# Fitting a minibinder to the loops and helices of a DUF6036 protein

A surface that mixes hydrophobic side chains, exposed backbone and charged groups poses a problem of compromise: a binder must cover the greasy parts without depriving polar groups of their partners. Here the surface belongs to a DUF6036 domain-containing protein from a Gemmatimonadales bacterium, and the binder is a helical protein of 89 residues. All structures and binding outcomes below come from computation rather than experiment.

Target sequence: MLPLESLIRDLNERGGRYVVVGGLAVVLHGHLRATGDIDLVVDLAPEQVDRTLAALEGAGFQPYLPVAPTHFADPAKRAVWVREQGMVVFSLRPRSGVPMVDLFLEHPMPFDQLWARSVVVNLRGVAVRIASIDDLIALKRQAGRPEDLTDAEALTEIKRLRAEQP

Starting binder: MTKEEIKELFDRMAEILSSSEENGGKTPEQIREIRDLRKELFKDVPDSEASWQARQEFLLSIVLYQQGELSEEQLDDLLDFVLDVRRAQ

Folding the sequences together gives this model.
């Protein structure tokens, strides 16, 4: 957990805008499941990308592909990766090898709305920003793989149970 | 609920998680058991910001444990935290 803690703390200190999605966000909303990678939707404005890359470097993360991290900062490179290579995320790993961090190359929904609806959880003194349960359900349904739909169903039930509690 | 009983819940949920990873998913019985164990953790404790934080940290700690990323001290601290939250409300 040290590389993730360092990354999140650095992002928070630098004013980096990120939202945790995927399996980690599912667990933090109350559905126990295996999750290895940390999926981030980040603000892709140039100054925000610089903050995110600085936080990743400071936390010891290096790109999984044999490219410089600054390639992620180039919108033309991101477009090529998405359009020509079918990439969804740009992955980085710490020196320890796990966990990998996946940065979405394109926003799966409008970022300002995802950010505005996001929630902050306190994990042992570290503020972690995760997608709202509604947005996470939407993202899982958009992804549509069997595991994603199982996650969406579990989150829907959790949302219902919370609404029924006095 | 004692610290030992909270540890038993932790261990059982960790066992289910490990087994489900090996089998490529959870059976309906495992899904139901995790749901029941999660409810047991805070049965008779009113919802609060602290109780939700404890649920979140408990589940995350199980994941970290399975990845070899949770120390014995961190586990002990988690169990004390959950116990404290239960005793407060």
């Amino acid at each position: 957990m040290l590389p993730l803690e360092s990354l999140i703390r650095d992002l928070n200190e630098r004013g980096g805008r990120y939202v945790v999605v995927g399996g980690l966000a599912v667990v933090l909303h109350g559905h126990l499941r295996a999750t290895g990678d940390i999926d981030l939707v980040v603000d892709l404005a140039p100054e925000q990308v610089d903050r995110t890359l600085a936080a990743l470097e400071g936390a010891g993360f290096q790109p999984y592909l044999p490219v410089a991290p600054t390639h992620f900062a180039d919108p033309a490179k991101r477009a090529v990766w998405v359009r020509e290579q079918g990439m969804v995320v740009f992955s980085l790993r710490p020196r320890s090898g796990v966990p990998m961090v996946d940065l979405f190359l394109e926003h799966p929904m409008p970022f300002d709305q995802l950010w505005a609806r996001s929630v902050v959880v306190n994990l042992r003194g570290v503020a972690v920003r995760i997608a709202s349960i509604d947005d996470l359900i939407a993202l899982k349904r958009q992804a549509g793989r069997p595991e994603d739909l199982t996650d969406a169903e579990a989150l829907t039930e959790i949302k219902r149970l919370r609404a029924e509690q006095p | 609920m004692t610290k030992e009983e909270i540890k038993e819940l932790f261990d059982r949920m960790a066992e289910i998680l490990s087994s489900s990873e090996e089998n490529g998913g959870k059976t309906p019985e495992q899904i139901r058991e995790i749901r029941d164990l999660r409810k047991e953790l805070f049965k008779d404790v009113p919802d609060s910001e602290a109780s939700w934080q404890a649920r979140q940290e408990f589940l995350l700690s199980i994941v970290l444990y399975q990845q070899g990323e949770l120390s014995e001290e961190q586990l002990d601290d988690l169990l004390d935290f959950v116990l404290d939250v239960r005793r407060a409300q």

The site includes the target's loop from Gly30 to Gly36, the helix preceding it, a strand and turn from Val121 to Gly125, the helix carrying Glu157, and the N-terminus. Every mutation is in the binder. Each mutant is built on, and compared with, the reference, meaning the best design so far.

## The Leu32 loop and the face of helix 3

The first mutation is isoleucine 62 to phenylalanine, in helix 3, where the isoleucine rests against the target's Leu32. If it is engineered into this binder, the target is predicted to find it a far looser partner. The mutant has no reliable bound position, so its contacts cannot be read. Several binder side chains converge on that leucine, and a rigid ring may not fit among them.

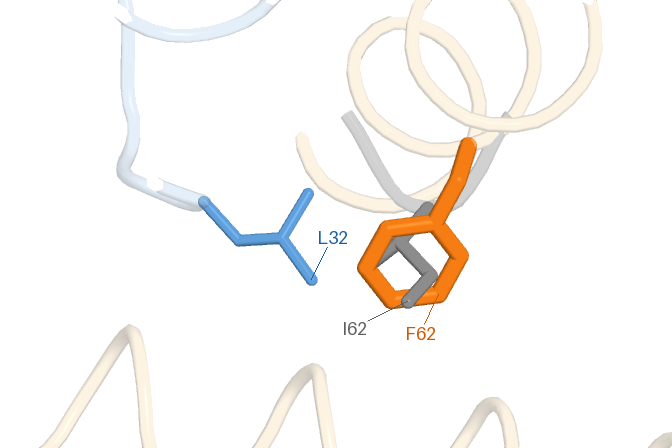
Isoleucine 62 to phenylalanine beside the target's Leu32, with the old side chain gray, the new one orange and target residues blue. In every panel, a dashed line is a polar contact in that particular model; only those that persist from model to model count as bonds in the text.

Leucine 64 to phenylalanine changes a helix 3 residue that touches the target's Met1. As far as predicted binding goes, this is detrimental. The ring still meets Met1, and the binder's Arg38 gains packing against the target's Gly30 and Ile158, so the contacts do not explain the loss.

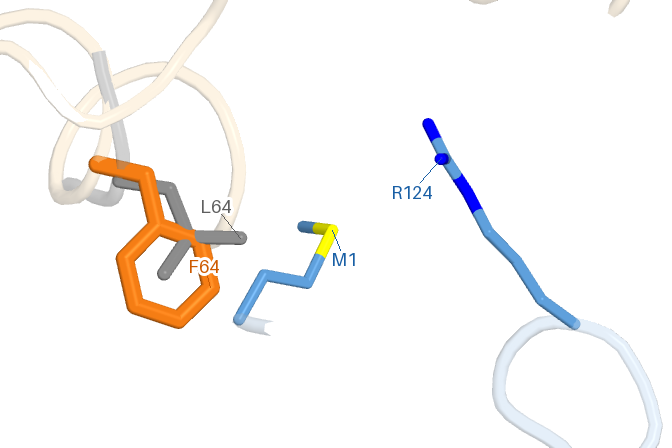
Leucine 64 to phenylalanine, with the target's Met1 and Arg124.

Another helix 3 mutant combines tryptophan 52 to tyrosine, glutamine 56 to phenylalanine and leucine 64 to tyrosine. On the target, the tryptophan touches Arg162 and the leucine Met1, while the glutamine lies against Leu28 and Val121 and hydrogen-bonds to the Leu28 backbone. The computed binding call is a large loss. The binder shifts, its Tyr52 finds no steady partner, and its Tyr64 meets the target's Leu2. Its Phe56 keeps the packing but cannot hydrogen-bond, and bonds to the target's Gly30 and Arg124 also disappear. The rings may reseat the helix unfavorably, though none can be blamed individually.

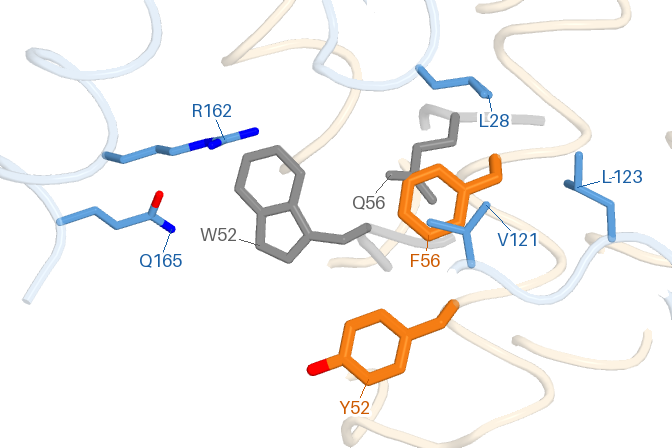
Glutamine 56 to phenylalanine and tryptophan 52 to tyrosine, with the target's Leu28, Val121, Leu123, Arg162 and Gln165.

## Helix 2 and the flanks of the site

Isoleucine 34 to arginine alters a helix 2 residue that also leans on the target's Leu32. Predicted binding strength is far lower than for the reference, and no dependable complex emerges. A likely reason is that the charged group must give up water in a hydrophobic cluster that offers no compensation.

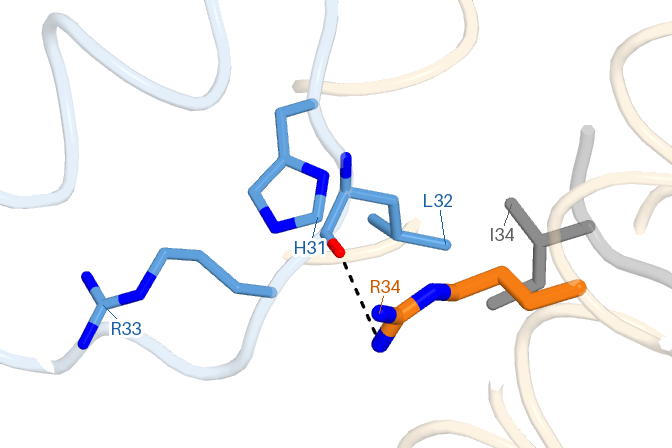
Isoleucine 34 to arginine, with the target's His31, Leu32 and Arg33.

Next come arginine 35 to serine, glutamate 57 to histidine and leucine 64 to valine together. The arginine forms a salt bridge with the target's Glu157, the glutamate hydrogen-bonds to the backbone of its Arg124, and the leucine touches its Met1. With these mutations, the modelled association deteriorates sharply. The binder's Ser35 has no steady contact, its His57 lies against the target's Leu123 and Arg124 without the hydrogen bond, and its Val64 still reaches Met1. Either lost polar interaction could matter, as could the smaller side chain at 64.

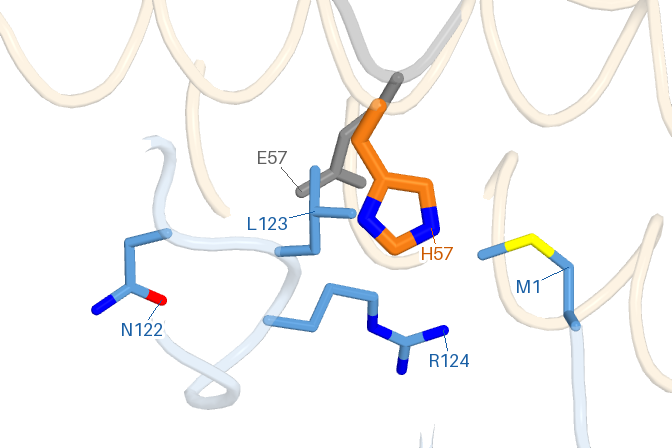
Glutamate 57 to histidine, with the target's Met1, Asn122, Leu123 and Arg124.

Isoleucine 34 to leucine is paired with glutamine 56 to arginine, replacing the isoleucine against the target's Leu32 and the glutamine against its Leu28 and Val121. If both are introduced, the target is expected to find the binder a tighter partner, and this mutant becomes the reference. The binder's Leu34 only grazes Leu32, while its Arg56 keeps the packing without the bond to the Leu28 backbone. Its Arg38 and Leu60 gain contact with the target's Ile158 and Met1, respectively. Arginine's long stem may cover hydrophobic surface while its tip stays hydrated, but the credit belongs to the pair.

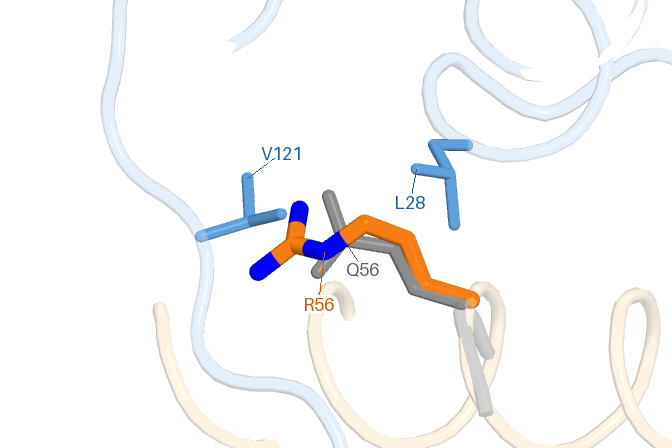
Glutamine 56 to arginine, with the target's Leu28 and Val121.

Aspartate 47 to serine falls in a binder loop that touches the target's Gln165. For predicted binding, it is neutral, and the reference stays. Serine keeps the contact, and the binder's Gln53 gains a hydrogen bond to the backbone of the target's Asn122. The charge at 47 appears dispensable.

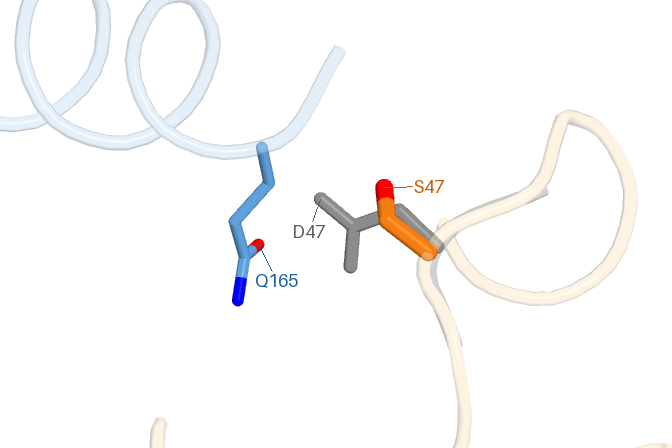
Aspartate 47 to serine, beside the target's Gln165.

Arginine 35 to leucine replaces the helix 2 side chain that lies along the target's Glu157 and forms a salt bridge with it. The computed call is a gain, and the mutation is carried forward. Leucine touches both Glu157 and Ile158 of the target, while the binder's Ile31 gains packing against the target's His31 and Thr150. An exposed salt bridge competes with water, so hydrophobic coverage may be worth more here. The earlier serine offered neither.

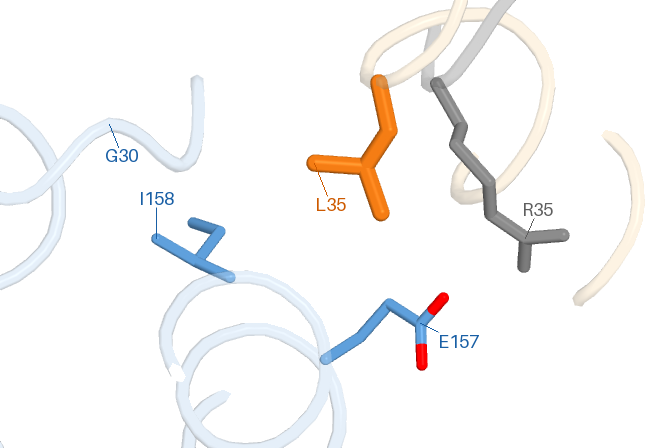
Arginine 35 to leucine, with the target's Gly30, Glu157 and Ile158.

## Helix 1 and the edges of the interface

Methionine 13 to valine changes a helix 1 residue in contact with the target's Leu32. Modelled binding strength falls far below that of the reference, with no trustworthy placement on the target. Valine is shorter and less suited to a helix, so it may leave a gap or disturb the binder's fold.

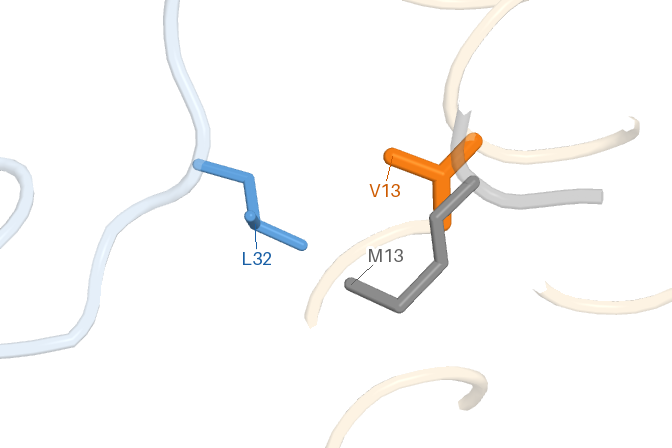
Methionine 13 to valine, beside the target's Leu32.

Glutamine 74 to glutamate sits in helix 4, where the glutamine just brushes the target's Met1. With this mutation, the predicted association holds, and the reference is unchanged. The glutamate has no steady target contact. Elsewhere, the binder's Arg32 gains contact with the target's Glu157, and its Ser61 loses a hydrogen bond to the target's Arg124. Position 74 is probably too peripheral to matter much.

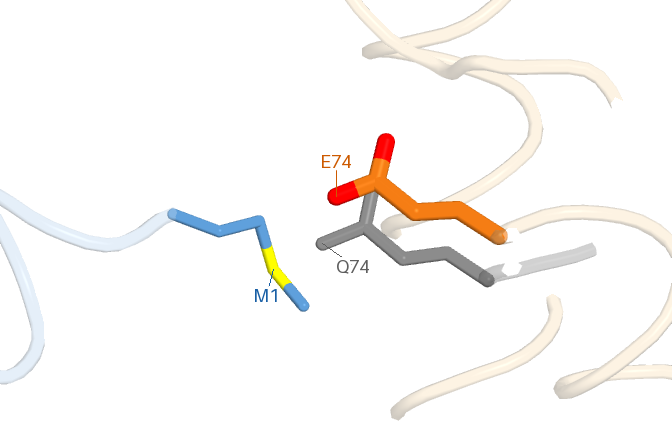
Glutamine 74 to glutamate, near the target's Met1.

Alanine 50 to glutamate comes with glutamine 67 to asparagine, both in helix 3. The alanine has no steady partner, while the glutamine hydrogen-bonds to the backbone of the target's Thr35. If both are made, the target is predicted to find an essentially unchanged partner, so neither is kept. The binder's Glu50 also lacks a steady contact, and its Asn67 preserves the bond, suggesting that either amide can reach.

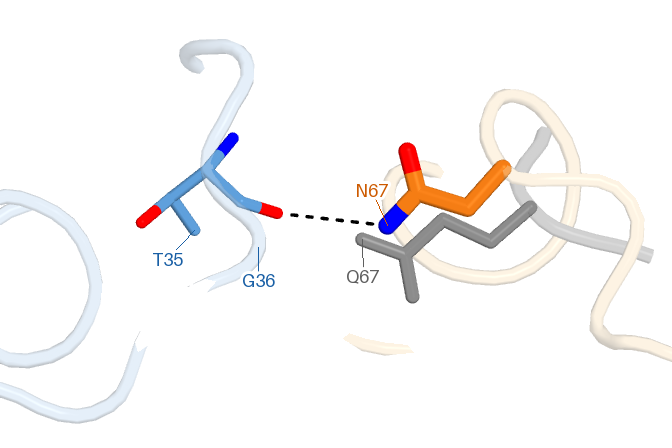
Glutamine 67 to asparagine, with the target's Thr35 and Gly36.

Leucine 17 to isoleucine reshapes a helix 1 side chain spanning the target's Leu32, Arg33 and Ala34. As far as computed binding goes, it is detrimental. Isoleucine no longer reaches Ala34, and the binder's Leu34 loses contact with the target's Leu32. The two isomers are equally large, so branching nearer the backbone probably spoils the fit.

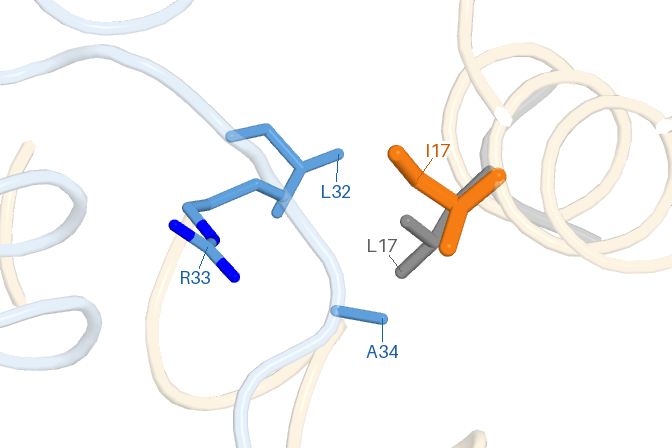
Leucine 17 to isoleucine, with the target's Leu32, Arg33 and Ala34.

## Around His31 and the Arg124 turn

One mutant joins isoleucine 31 to leucine, arginine 38 to phenylalanine and isoleucine 62 to leucine. On the target, the first residue touches His31 and Thr150, the second touches Gly30 and hydrogen-bonds to its backbone, and the third meets Leu32. The predicted call is a large loss. The binder's Leu31 and Phe38 only skim their partners, the backbone bond is gone, and its Leu62 still meets Leu32. Its Gln53 also parts from the target's Asn122. Looser packing along helix 2 is plausible, but no single mutation is isolated.

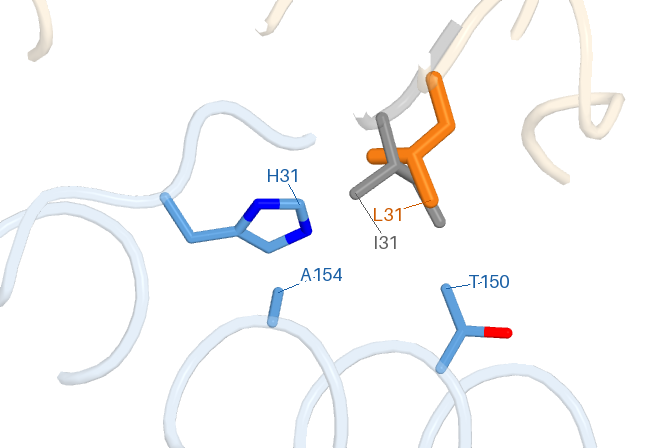
Isoleucine 31 to leucine, with the target's His31, Thr150 and Ala154.

Glutamate 57 to lysine reverses the charge of a residue that lies against the target's Arg124 and hydrogen-bonds to its backbone. Expected binding strength is far lower than for the reference. Lysine keeps the packing but loses the bond, and the binder's Ser61 loses its own bond to Arg124. Lysine cannot accept a hydrogen bond from a backbone NH and brings positive charge near an arginine, either of which could explain the drop.

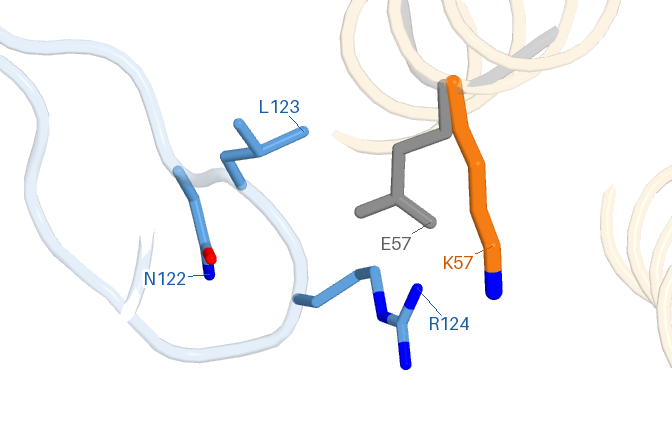
Glutamate 57 to lysine, with the target's Asn122, Leu123 and Arg124.

Glutamate 21 to arginine, lysine 26 to arginine and leucine 60 to phenylalanine are made together. On the target, the glutamate touches Ala34, the lysine touches His31 and bonds to the Leu32 backbone, and the leucine meets Leu123. The modelled association holds level, and the reference stays. The binder's Arg21 keeps its contact, and its Phe60 spreads over the target's Met1, Leu24, Leu123 and Arg124. Its Arg26 hydrogen-bonds to the target's His31 and Glu147 backbone and forms a salt bridge with Asp151, but gives up the Leu32 bond and approaches the like-charged Arg33. Gains and costs may cancel: more contacts need not mean a better design.

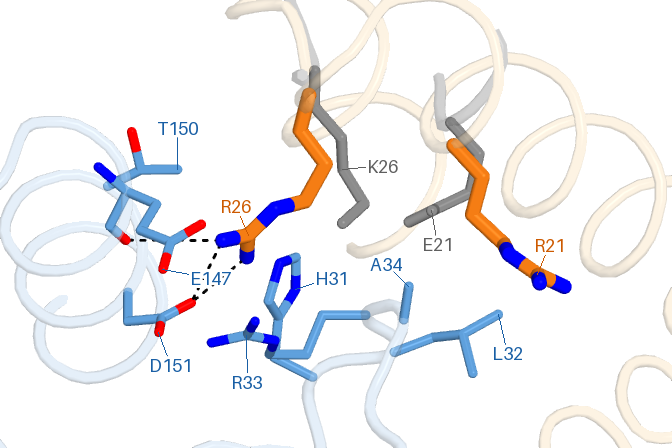
Lysine 26 to arginine and glutamate 21 to arginine, with the target's His31 through Ala34, Glu147, Thr150 and Asp151.

Leucine 17 to methionine accompanies glutamate 57 to aspartate and leucine 64 to tryptophan. In this reference, the three original residues meet the target's Leu32 to Ala34 stretch, Arg124 and Leu2, respectively. If all are introduced, the target is predicted to find a far looser partner. The binder's Met17 and Trp64 keep those contacts, but its Asp57 hardly reaches the target's Leu123 and Arg124 and loses the backbone bond. Its Ile31 also leaves the target's His31 and Thr150. Aspartate may be too short despite its charge, although the bulky tryptophan is also suspect.

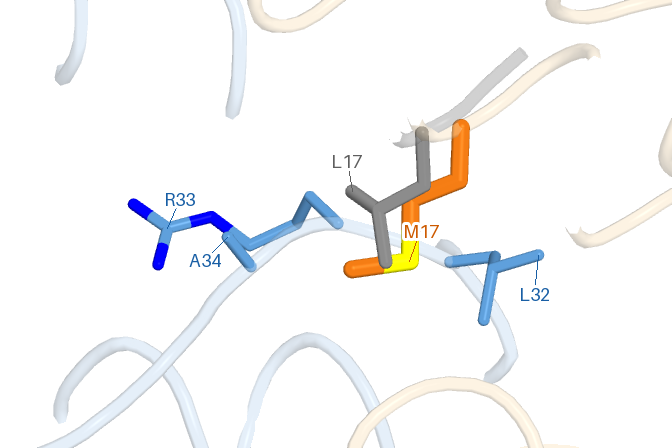
Leucine 17 to methionine, with the target's Leu32, Arg33 and Ala34.

Lysine 39 to alanine is combined with glutamine 53 to glutamate and glutamine 74 to glutamate. The lysine has no steady partner, while the binder's Gln53 touches and hydrogen-bonds to the target's Asn122, and its Gln74 brushes the target's Met1. For computed binding, the combination is beneficial and becomes the reference. The binder's Glu53 keeps its Asn122 interactions, its Ala39 and Glu74 have no steady contact, and its Arg38 loses the bond to the target's Gly30. These contacts do not explain the gain. Added negative charge may suit nearby target arginines, though the mutation at 74 was neutral alone.

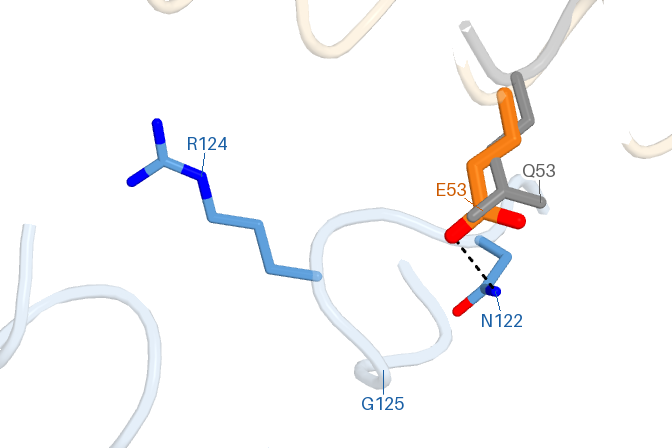
Glutamine 53 to glutamate, with the target's Asn122, Arg124 and Gly125.

## What the target wants from a binder

That mutant is the best design overall, with a confidently modelled interface and predicted binding far better than at the start. It carries isoleucine 34 to leucine, arginine 35 to leucine, lysine 39 to alanine, glutamine 53 to glutamate, glutamine 56 to arginine and glutamine 74 to glutamate.

Final binder: MTKEEIKELFDRMAEILSSSEENGGKTPEQIRELLDLRAELFKDVPDSEASWEARREFLLSIVLYQQGELSEEELDDLLDFVLDVRRAQ

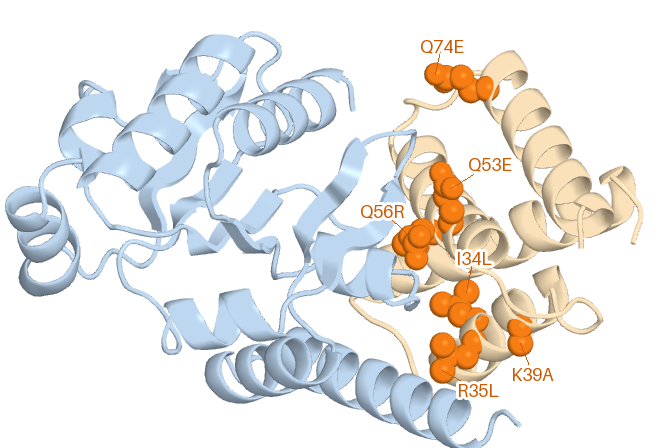
The whole final complex, with the target pale blue, the binder pale orange and side chains that differ from the start as orange spheres.

The predictions favor a closely fitted, nonaromatic hydrophobic cluster around the target's Leu32, formed by the binder's Met13, Leu17, Leu34, Leu59 and Ile62. They disfavor valine at 13, isoleucine at 17, arginine at 34 and phenylalanine at 62. Nearby, leucine at binder position 35 is preferred over a salt-bridging arginine against the target's Glu157 and Ile158.

Along helix 3, the predictions favor glutamate at 57 for the backbone of the target's Arg124, where lysine should especially be avoided, and leucine rather than a ring at 64 beside the target's N-terminus. The binder's Arg56, over the target's Leu28 and Val121, and its Glu53, at the target's Asn122, belong to favored combinations, though neither was tested alone. Binder positions 47, 50 and 74 appear more forgiving, and either amide serves at 67.